The target is the mRNA interferase MazF from Gammaproteobacteria.

Target sequence: MSRYIPARGDIIYIDFDPAMGREIQKRRPALVVSDQLLSRLTGFVLVCPITSTIRGNNAEVAIDGDIIRGVAISIQLKSLDYRERNIEFVEKADQTVVETMSMLLQELVAV

Starting nanobody binder (both chains are numbered sequentially): EVQLVESGGGLVQPGGSLRLSCAASGFAFSLYGMSWVRQAPGKGLEWIGRISTTDRTKYNPSLQSLVTISRDNSKNTLYLQMNSLRAEDTATYYCARDKPLEGPYFDYWGQGTTVTVSS

Structure prediction before any mutation:
Amino acid sequence: MSRYIPARGDIIYIDFDPAMGREIQKRRPALVVSDQLLSRLTGFVLVCPITSTIRGNNAEVAIDGDIIRGVAISIQLKSLDYRERNIEFVEKADQTVVETMSMLLQELVAV
Amino acid sequence: EVQLVESGGGLVQPGGSLRLSCAASGFAFSLYGMSWVRQAPGKGLEWIGRISTTDRTKYNPSLQSLVTISRDNSKNTLYLQMNSLRAEDTATYYCARDKPLEGPYFDYWGQGTTVTVSS
Repeated sequence: MSRYIPARGDIIYIDFDPAMGREIQKRRPALVVSDQLLSRLTGFVLVCPITSTIRGNNAEVAIDGDIIRGVAISIQLKSLDYRERNIEFVEKADQTVVETMSMLLQELVAV
Repeated sequence: EVQLVESGGGLVQPGGSLRLSCAASGFAFSLYGMSWVRQAPGKGLEWIGRISTTDRTKYNPSLQSLVTISRDNSKNTLYLQMNSLRAEDTATYYCARDKPLEGPYFDYWGQGTTVTVSS
């Protein structure tokens, strides 16, 4: 009966549909970038989706875990209701991955 | 046109050491995990180990005391350091690119470099 609460640095599966246009679609892996307390209090999680399509651009952060391998896409950062989207924990990302993504996201939103 | 080219093989005496290189081109090397695999004459393939995009290594437990895998992303090069070599380490050594997502498969392989351990 325990419910998983996503924490920063978790690699998860989550349902991204409905989505539009070039947004990530379907059930996909993602990197959690939000704090666990945020998710506990709000029921939302901030994630960057992970894809096997590696383009080599500046929005991509390599994900090379034991299970999930590809790139996390900073510009597709999403806030999702994880309680309604079938979230599932897979593994923890390396700390350097989390730090790299955090730096990219800060740059994207800095004034 | 992904290419992986191994080098550094040759004849080495028992107890000796050898460093193999794998030059990579045609892809964003730093975004892929990489593996070493070997094949002794008349035998099947044996996975040696891998190095992740964050330099984490994982080794075949039977070989981990004998090998070290490293990478230099500025040179697009993967390395295998082998120490205390024995006759049973005679094999063709291949580098391989780990396939993204869902498992430990390889999508590209090098031609291999041969190591012979003999007195």

All structures and binding effects described here are computed predictions, not laboratory measurements.

## Design 1: p.Leu31Val/p.Asp98Ala

Q: The binder's Leu31 rests against target Ile54, and its Asp98 forms a salt bridge with target Arg69. Can I order p.Leu31Val/p.Asp98Ala without worrying about losing binding?

A: No, predicted binding drops, so the starting sequence remains the template, the best design so far. The variant cannot be placed reliably. A shorter hydrophobic side chain, the lost charge or both could be responsible.

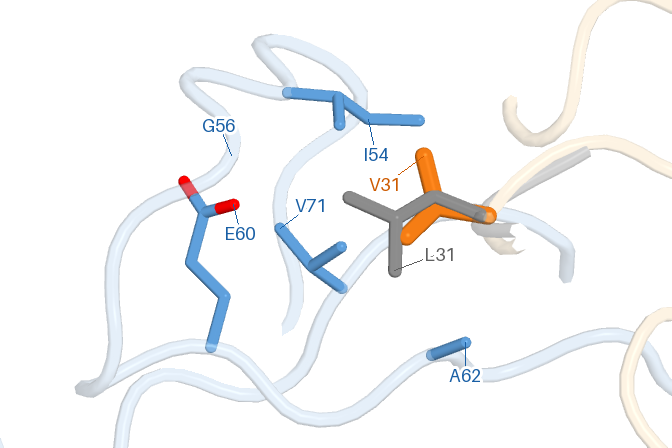
The p.Leu31Val substitution laid onto the template's pose near target Ile54 and Ala62, with the old side chain gray, the new one orange and target residues blue. Throughout, dashed lines are the polar contacts of just the one model drawn; some don't hold up in repeat predictions, and the text doesn't count them.

## Design 2: p.Pro100Phe

Q: In the binder's CDR3 loop, Pro100 lies against target Ser52 and Ile54. What does p.Pro100Phe do to binding?

A: It weakens predicted binding, and the template stays. No dependable pose emerges, but phenylalanine may be too large here, or the loop may need proline's rigidity.

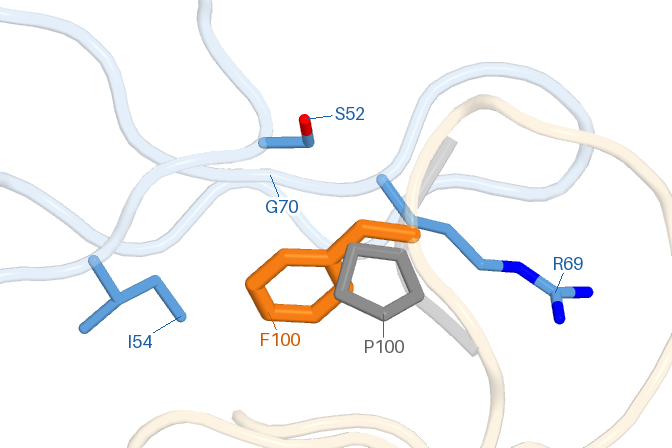
The p.Pro100Phe substitution beside target Ser52, Ile54 and Arg69.

## Design 3: p.Thr54Tyr

Q: The binder's Thr54, in CDR2, touches target Asp94 and hydrogen-bonds to it. May I ask whether p.Thr54Tyr is bad news for binding?

A: Yes, modelled binding is weaker, so threonine stays. The variant's placement is uncertain. Tyrosine carries its hydroxyl much farther out, probably too far to preserve that bond.

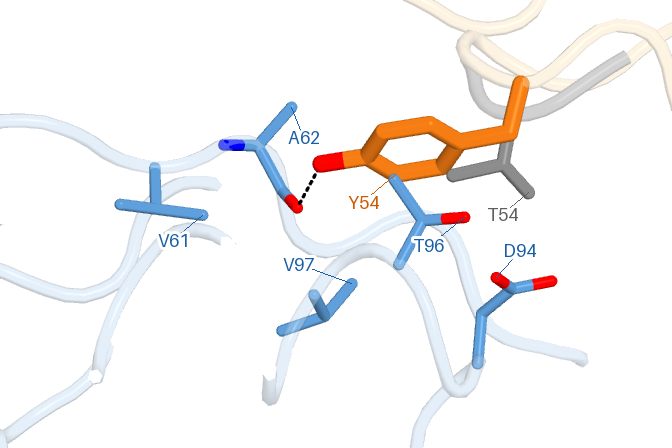
The p.Thr54Tyr substitution near target Asp94, Thr96 and Val97.

## Design 4: p.Asp98Glu

Q: The binder's Asp98, in CDR3, pairs with target Arg69. Can I order p.Asp98Glu without losing binding?

A: Yes, binding is expected to hold about steady, and the template is unchanged. Glu98 keeps the salt bridge but lies near the similarly charged target Asp64, while binder Leu31 gains contact with target Ala62. Repulsion and added packing may roughly cancel.

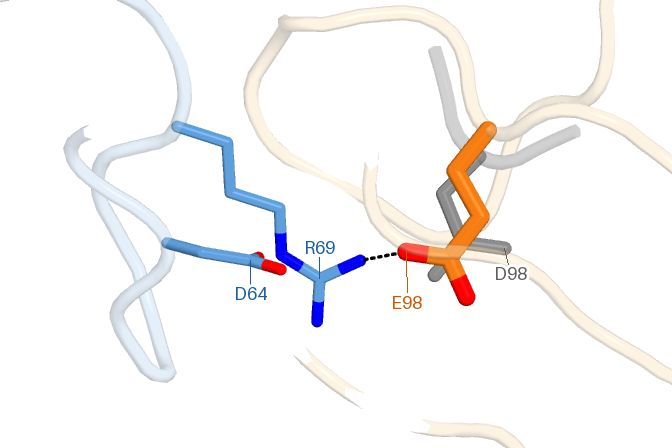
The p.Asp98Glu substitution with target Asp64 and Arg69.

## Design 5: p.Ser52Thr/p.Leu101Gly

Q: The binder's Ser52 touches target Asp64. Its Leu101 contacts target Pro29 and Ser52 and shares a backbone hydrogen bond with target Arg69. What does p.Ser52Thr/p.Leu101Gly do to binding?

A: It greatly strengthens predicted binding, and this design becomes the template. Thr52 still touches target Asp64, and Gly101 keeps only the backbone bond. Binder Leu31 gains contact with target Ala62, while binder Arg50 stops packing against target Arg69. Glycine may let CDR3 settle and threonine may stiffen CDR2, but their contributions cannot be separated.

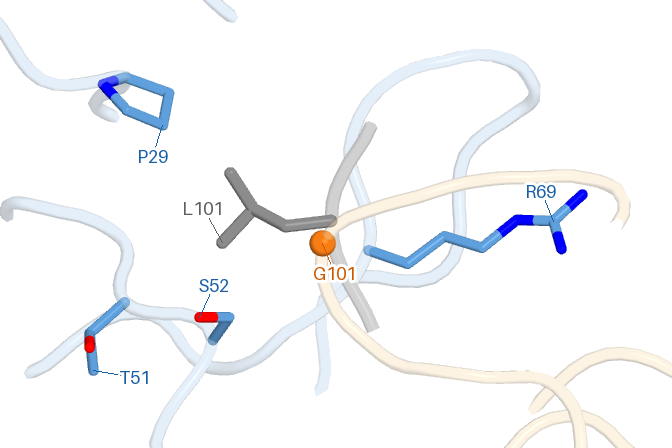
The p.Leu101Gly substitution near target Pro29, Ser52 and Arg69.

## Design 6: p.Gly101Ala

Q: The binder's Gly101 bonds backbone to backbone with target Arg69. Is p.Gly101Ala bad news for binding?

A: Yes, computed binding falls, and glycine stays. Ala101 loses the bond and only grazes target Arg69. Glycine's flexibility may suit this loop, although leucine makes the same bond in the starting design, so a side chain does not always prevent it.

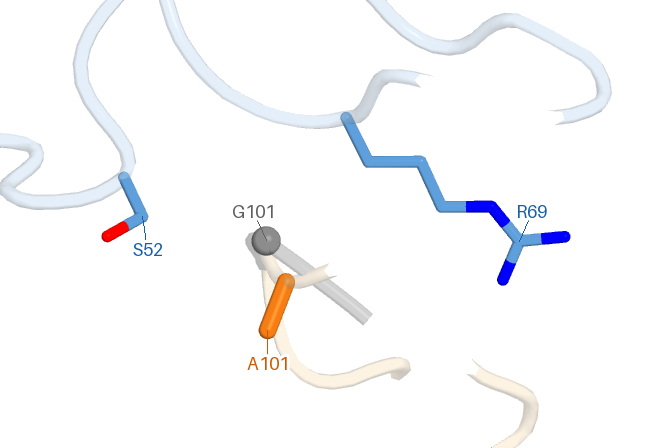
The p.Gly101Ala substitution beside target Ser52 and Arg69.

## Design 7: p.Thr53Tyr

Q: The binder's Thr53 nestles against target Ala62 and Asp64, with a backbone hydrogen bond to the latter. Can I order p.Thr53Tyr without worrying about binding?

A: No, predicted binding drops sharply, and the template stands. There is no trustworthy pose to inspect. An aromatic ring probably cannot fit where CDR2 approaches the target so closely.

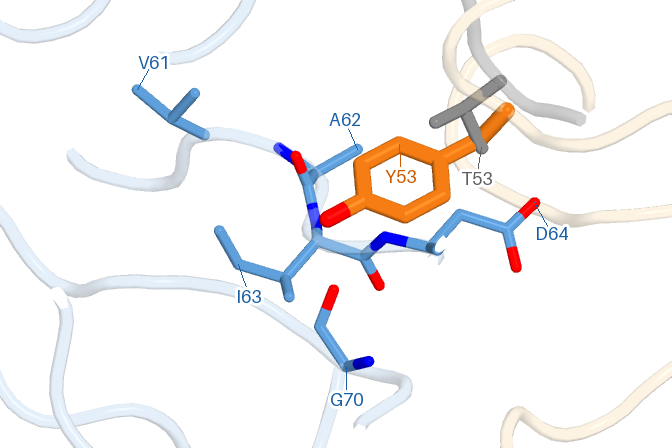
The p.Thr53Tyr substitution laid onto the template's pose near target Ala62, Ile63 and Asp64.

## Design 8: p.Arg50Asp

Q: The binder's Arg50 forms a salt bridge with target Asp64, while lying near the positive target Arg69. What does p.Arg50Asp do to binding?

A: It severely weakens modelled binding, so arginine stays. The complex is too uncertain to interpret. Charge reversal probably turns attraction to target Asp64 into repulsion, outweighing any relief near target Arg69.

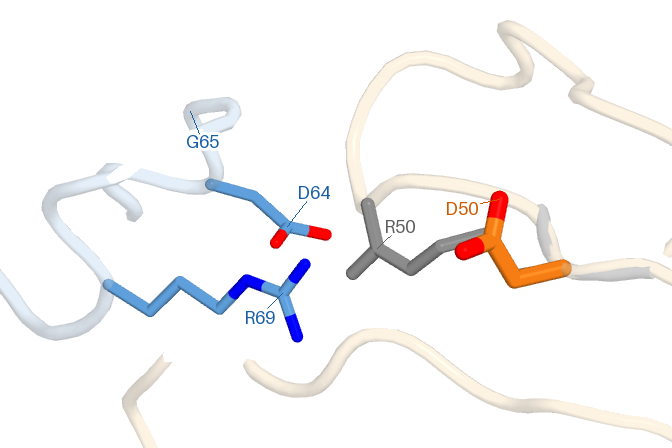
The p.Arg50Asp substitution laid onto the template's pose near target Asp64, Gly65 and Arg69.

## Design 9: p.Thr52Ser/p.Gly101Ile

Q: The binder's Thr52 touches target Asp64, and its Gly101 bonds to the backbone of target Arg69. Would p.Thr52Ser/p.Gly101Ile be bad news for binding?

A: Yes, predicted binding is far weaker, and neither substitution is kept. Binder Ser52 retains the contact, but Ile101 loses the bond and merely brushes target Ser52, Ile67 and Arg69. The resemblance to alanine suggests trouble at binder position 101, though serine may contribute.

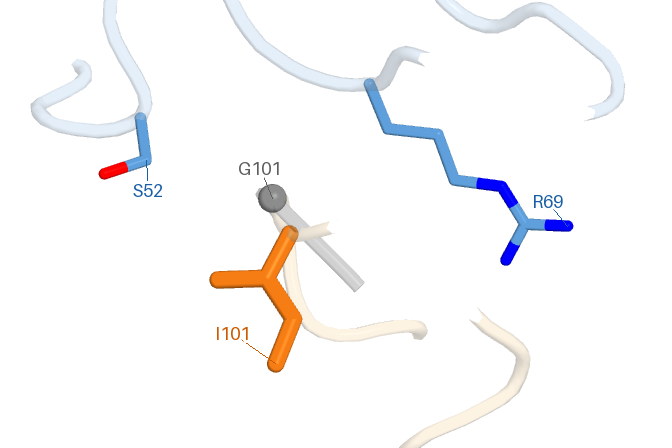
The p.Gly101Ile substitution beside target Ser52 and Arg69.

## Design 10: p.Ala28Thr/p.Asp98Glu

Q: The binder's Ala28, in CDR1, skims target Gly56, and its Asp98 pairs with target Arg69. Can I order p.Ala28Thr/p.Asp98Glu without losing binding?

A: No, binding is expected to drop, and the template stays. Thr28 remains peripheral, and Glu98 again keeps its salt bridge while approaching target Asp64. Glutamate alone is neutral in the starting design, so either threonine or the changed template may matter. The contacts do not settle which.

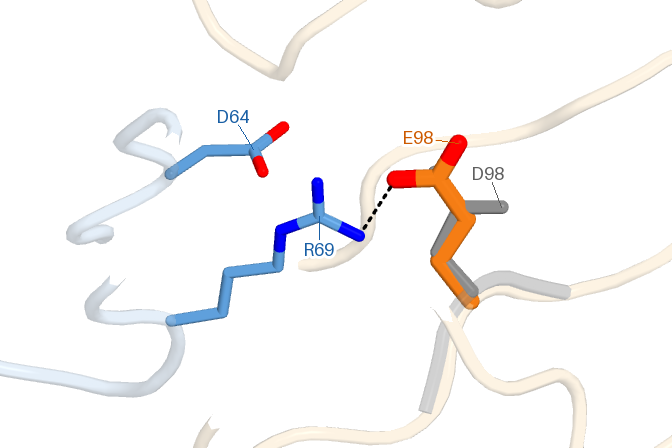
The p.Asp98Glu substitution near target Asp64 and Arg69.

## Design 11: p.Arg50Tyr/p.Thr53Asn

Q: Target Asp64 receives a salt bridge from binder Arg50 and a backbone hydrogen bond from binder Thr53, which also touches target Ala62. What does p.Arg50Tyr/p.Thr53Asn do to binding?

A: It greatly weakens computed binding, and the pair is discarded. No reliable arrangement is found. Tyrosine removes the positive charge and asparagine removes threonine's methyl group, so either could loosen the hold around target Asp64.

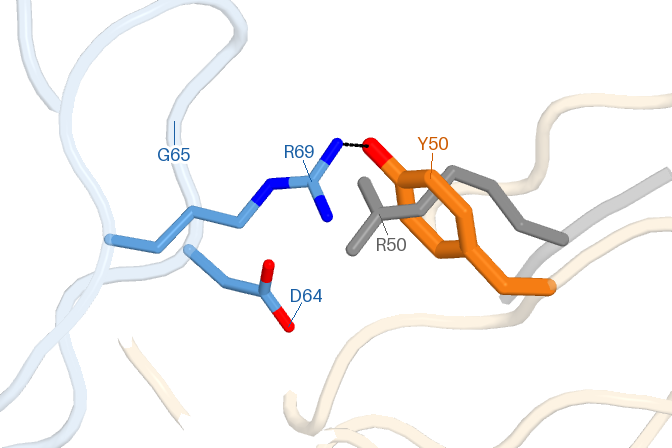
The p.Arg50Tyr substitution with target Asp64, Gly65 and Arg69.

## Design 12: p.Thr54His/p.Lys99Asp

Q: The binder's Thr54 hydrogen-bonds to target Asp94, while its Lys99 scarcely reaches target Arg69. May I ask whether p.Thr54His/p.Lys99Asp is bad news for binding?

A: Yes, predicted binding falls steeply, and the template holds. The pose is unresolved. Histidine, like tyrosine, may be too bulky to replace Thr54, but the charge reversal could also disturb CDR3.

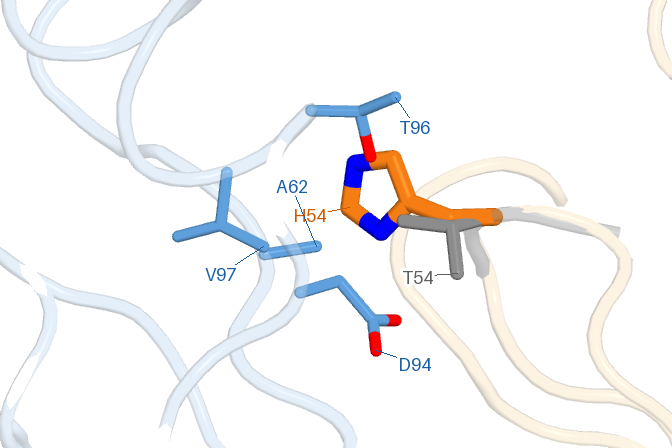
The p.Thr54His substitution near target Asp94, Thr96 and Val97.

## Design 13: p.Gly103Leu

Q: The binder's Gly103, in CDR3, lightly touches target Arg69. Can I order p.Gly103Leu without worrying about binding?

A: No, modelled binding drops, so glycine stays. Leu103 finds no lasting target contact, and binder Gly33 loses its backbone hydrogen bond to target Asp64. That loss in another loop suggests that leucine shifts how the whole binder sits.

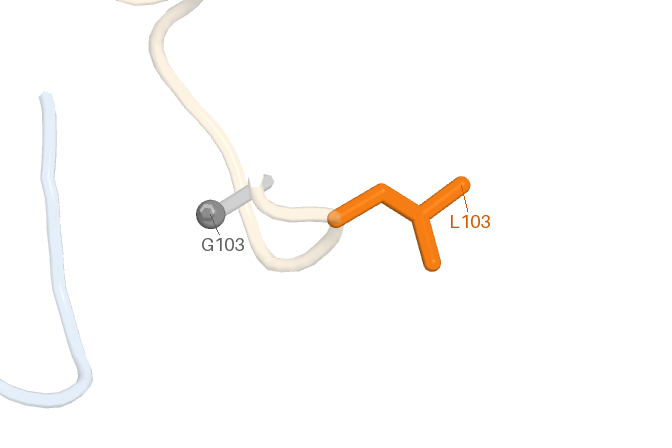
The p.Gly103Leu substitution, with the template laid onto the new pose and no target residue close enough to draw.

## Design 14: p.Tyr105Gly

Q: The binder's Tyr105, in CDR3, has no consistent contact with the target. What does p.Tyr105Gly do to binding?

A: It strengthens predicted binding, and this design becomes the template. Gly105 only grazes target Arg69, so direct contacts do not explain the gain. Removing the ring may let the loop adopt a more suitable shape.

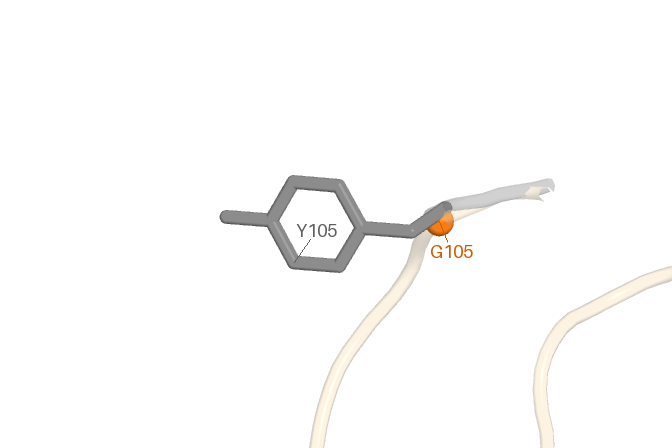
The p.Tyr105Gly substitution, with no target residue close enough to draw.

## Design 15: p.Thr52Arg

Q: The binder's Thr52 sits against target Asp64. Is p.Thr52Arg bad news for binding?

A: Yes, computed binding is much weaker, and threonine stays. Arg52 touches target Asp64 and Gly65, hydrogen-bonds to the former's backbone and forms salt bridges with target Asp66 and Asp94. However, binder Lys58 loses its salt bridge to target Asp66, and binder Asp98 approaches the negative target Asp64. The long side chain may disrupt more than its new contacts repay.

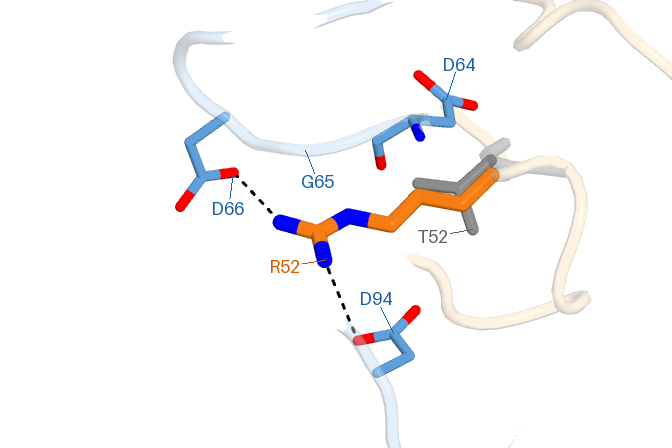
The p.Thr52Arg substitution among target Asp64, Gly65, Asp66 and Asp94.

## Design 16: p.Arg56Tyr/p.Glu102Met

Q: The binder's Arg56 lies against target Asp94 in a salt bridge, and its Glu102 hydrogen-bonds to target Tyr13. Can I order p.Arg56Tyr/p.Glu102Met without losing binding?

A: No, a large drop is predicted, and the template stays. Tyr56 has no stable partner, and Met102 touches target Tyr13 without the hydrogen bond. Binder Thr54 gains contact with target Thr96, apparently too little to offset the lost polar interactions. Neither substitution can be singled out.

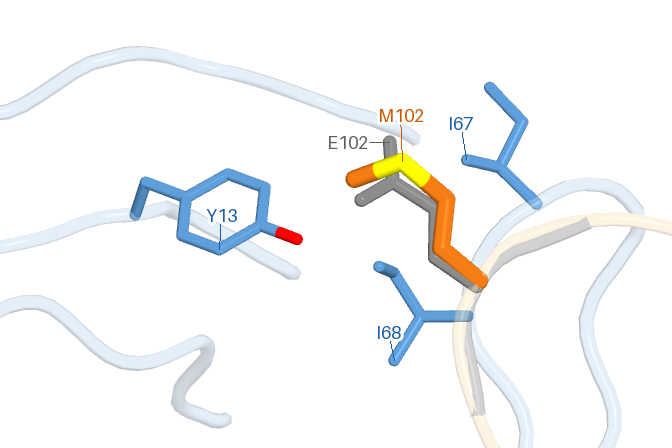
The p.Glu102Met substitution near target Tyr13, Ile67 and Ile68.

## Design 17: p.Thr52His/p.Pro104Gln

Q: The binder's Thr52 contacts target Asp64, and its Pro104 brushes target Arg69. What does p.Thr52His/p.Pro104Gln do to binding?

A: It sharply weakens modelled binding, and neither is kept. His52 adds a hydrogen bond to the backbone of target Asp64, and Gln104 skims target Asp66 and Arg69. Binder Gly33 loses its bond to target Asp64, while binder Asp98 nears that acid and presses against target Arg69. As with arginine, bulk at binder position 52 may distort the fit, though losing proline could also matter.

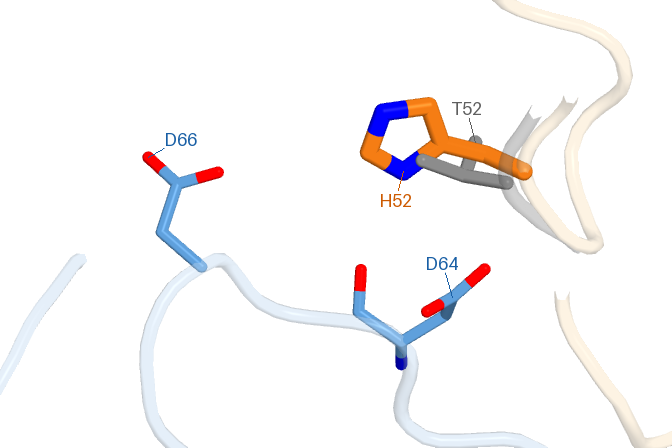
The p.Thr52His substitution beside target Asp64 and Asp66.

## Design 18: p.Leu31Phe/p.Arg56Lys

Q: The binder's Leu31 touches target Ile54 and Ala62, and its Arg56 pairs with target Asp94. Would p.Leu31Phe/p.Arg56Lys be bad news for binding?

A: No, it is good news: predicted binding improves, and both join the template. Phe31 spreads across target Ile54, Gly56, Glu60, Ala62 and Val71. Lys56 hardly reaches target Asp94, while binder Thr54 gains contact with target Thr96. Broader aromatic packing may outweigh the lost salt bridge, but neither substitution is tested alone.

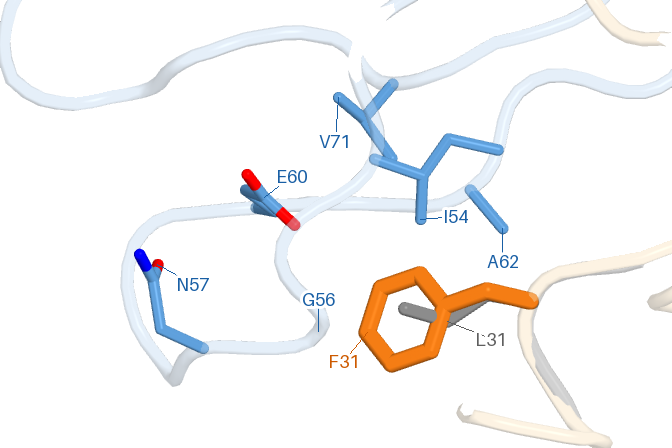
The p.Leu31Phe substitution among target Ile54, Gly56, Glu60, Ala62 and Val71.

## Design 19: p.Phe31Ser/p.Pro100Leu

Q: The binder's Phe31 covers the patch around target Ile54 and Ala62, and its Pro100 meets target Ser52 and Ile54. Can I order p.Phe31Ser/p.Pro100Leu without worrying about binding?

A: No, binding is expected to fall, and the template stands. Ser31 only brushes target Ile54 and Ala62, while Leu100 keeps proline's contacts and adds target Arg69 and Gly70. Lost aromatic packing is a plausible cause, as is a less rigid CDR3.

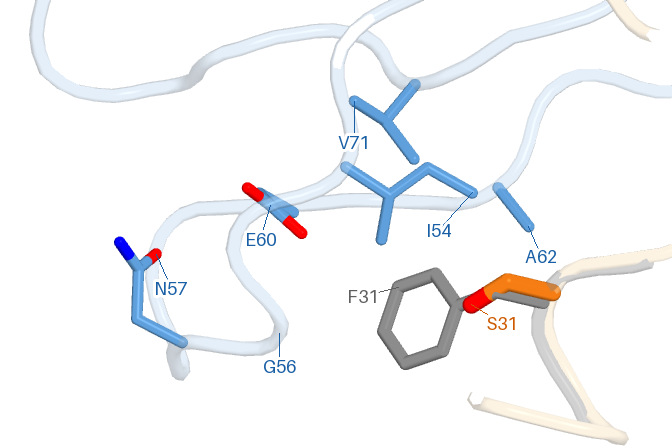
The p.Phe31Ser substitution near target Ile54, Ala62 and Val71.

## What this target wants

The best design carries p.Leu31Phe/p.Ser52Thr/p.Arg56Lys/p.Leu101Gly/p.Tyr105Gly. It is predicted to bind far better than the start, with a confidently modelled interface.

Final sequence: EVQLVESGGGLVQPGGSLRLSCAASGFAFSFYGMSWVRQAPGKGLEWIGRITTTDKTKYNPSLQSLVTISRDNSKNTLYLQMNSLRAEDTATYYCARDKPGEGPGFDYWGQGTTVTVSS

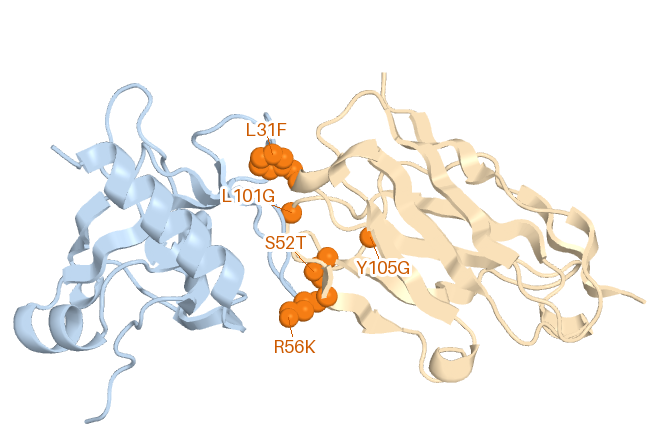
The final complex, with the target pale blue, the binder pale orange and side chains that differ from the start as orange spheres.

The predictions favor a close fit around target Asp64, with a positive binder Arg50, compact threonines at binder positions 52 and 53, and a backbone bond from binder Gly33. Nearby, the binder's small Thr54 hydrogen-bonds to target Asp94, and its Lys58 pairs with target Asp66. The patch around target Ile54 appears to suit the binder's rings: Phe31, Tyr32 and Pro100.

In the binder's CDR3, the favored pattern is an acid at 98 facing target Arg69, Glu102 reaching target Tyr13, and glycines at 101, 103 and 105. In the final model, the first two glycines bond to the backbones of target Arg69 and Ile67, respectively.

The predictions argue against bulk at binder positions 52 to 54, removing the charge at 50, and replacing Pro100, Gly101 or Gly103. Extra contacts are no guarantee of stronger predicted binding when existing ones are disturbed.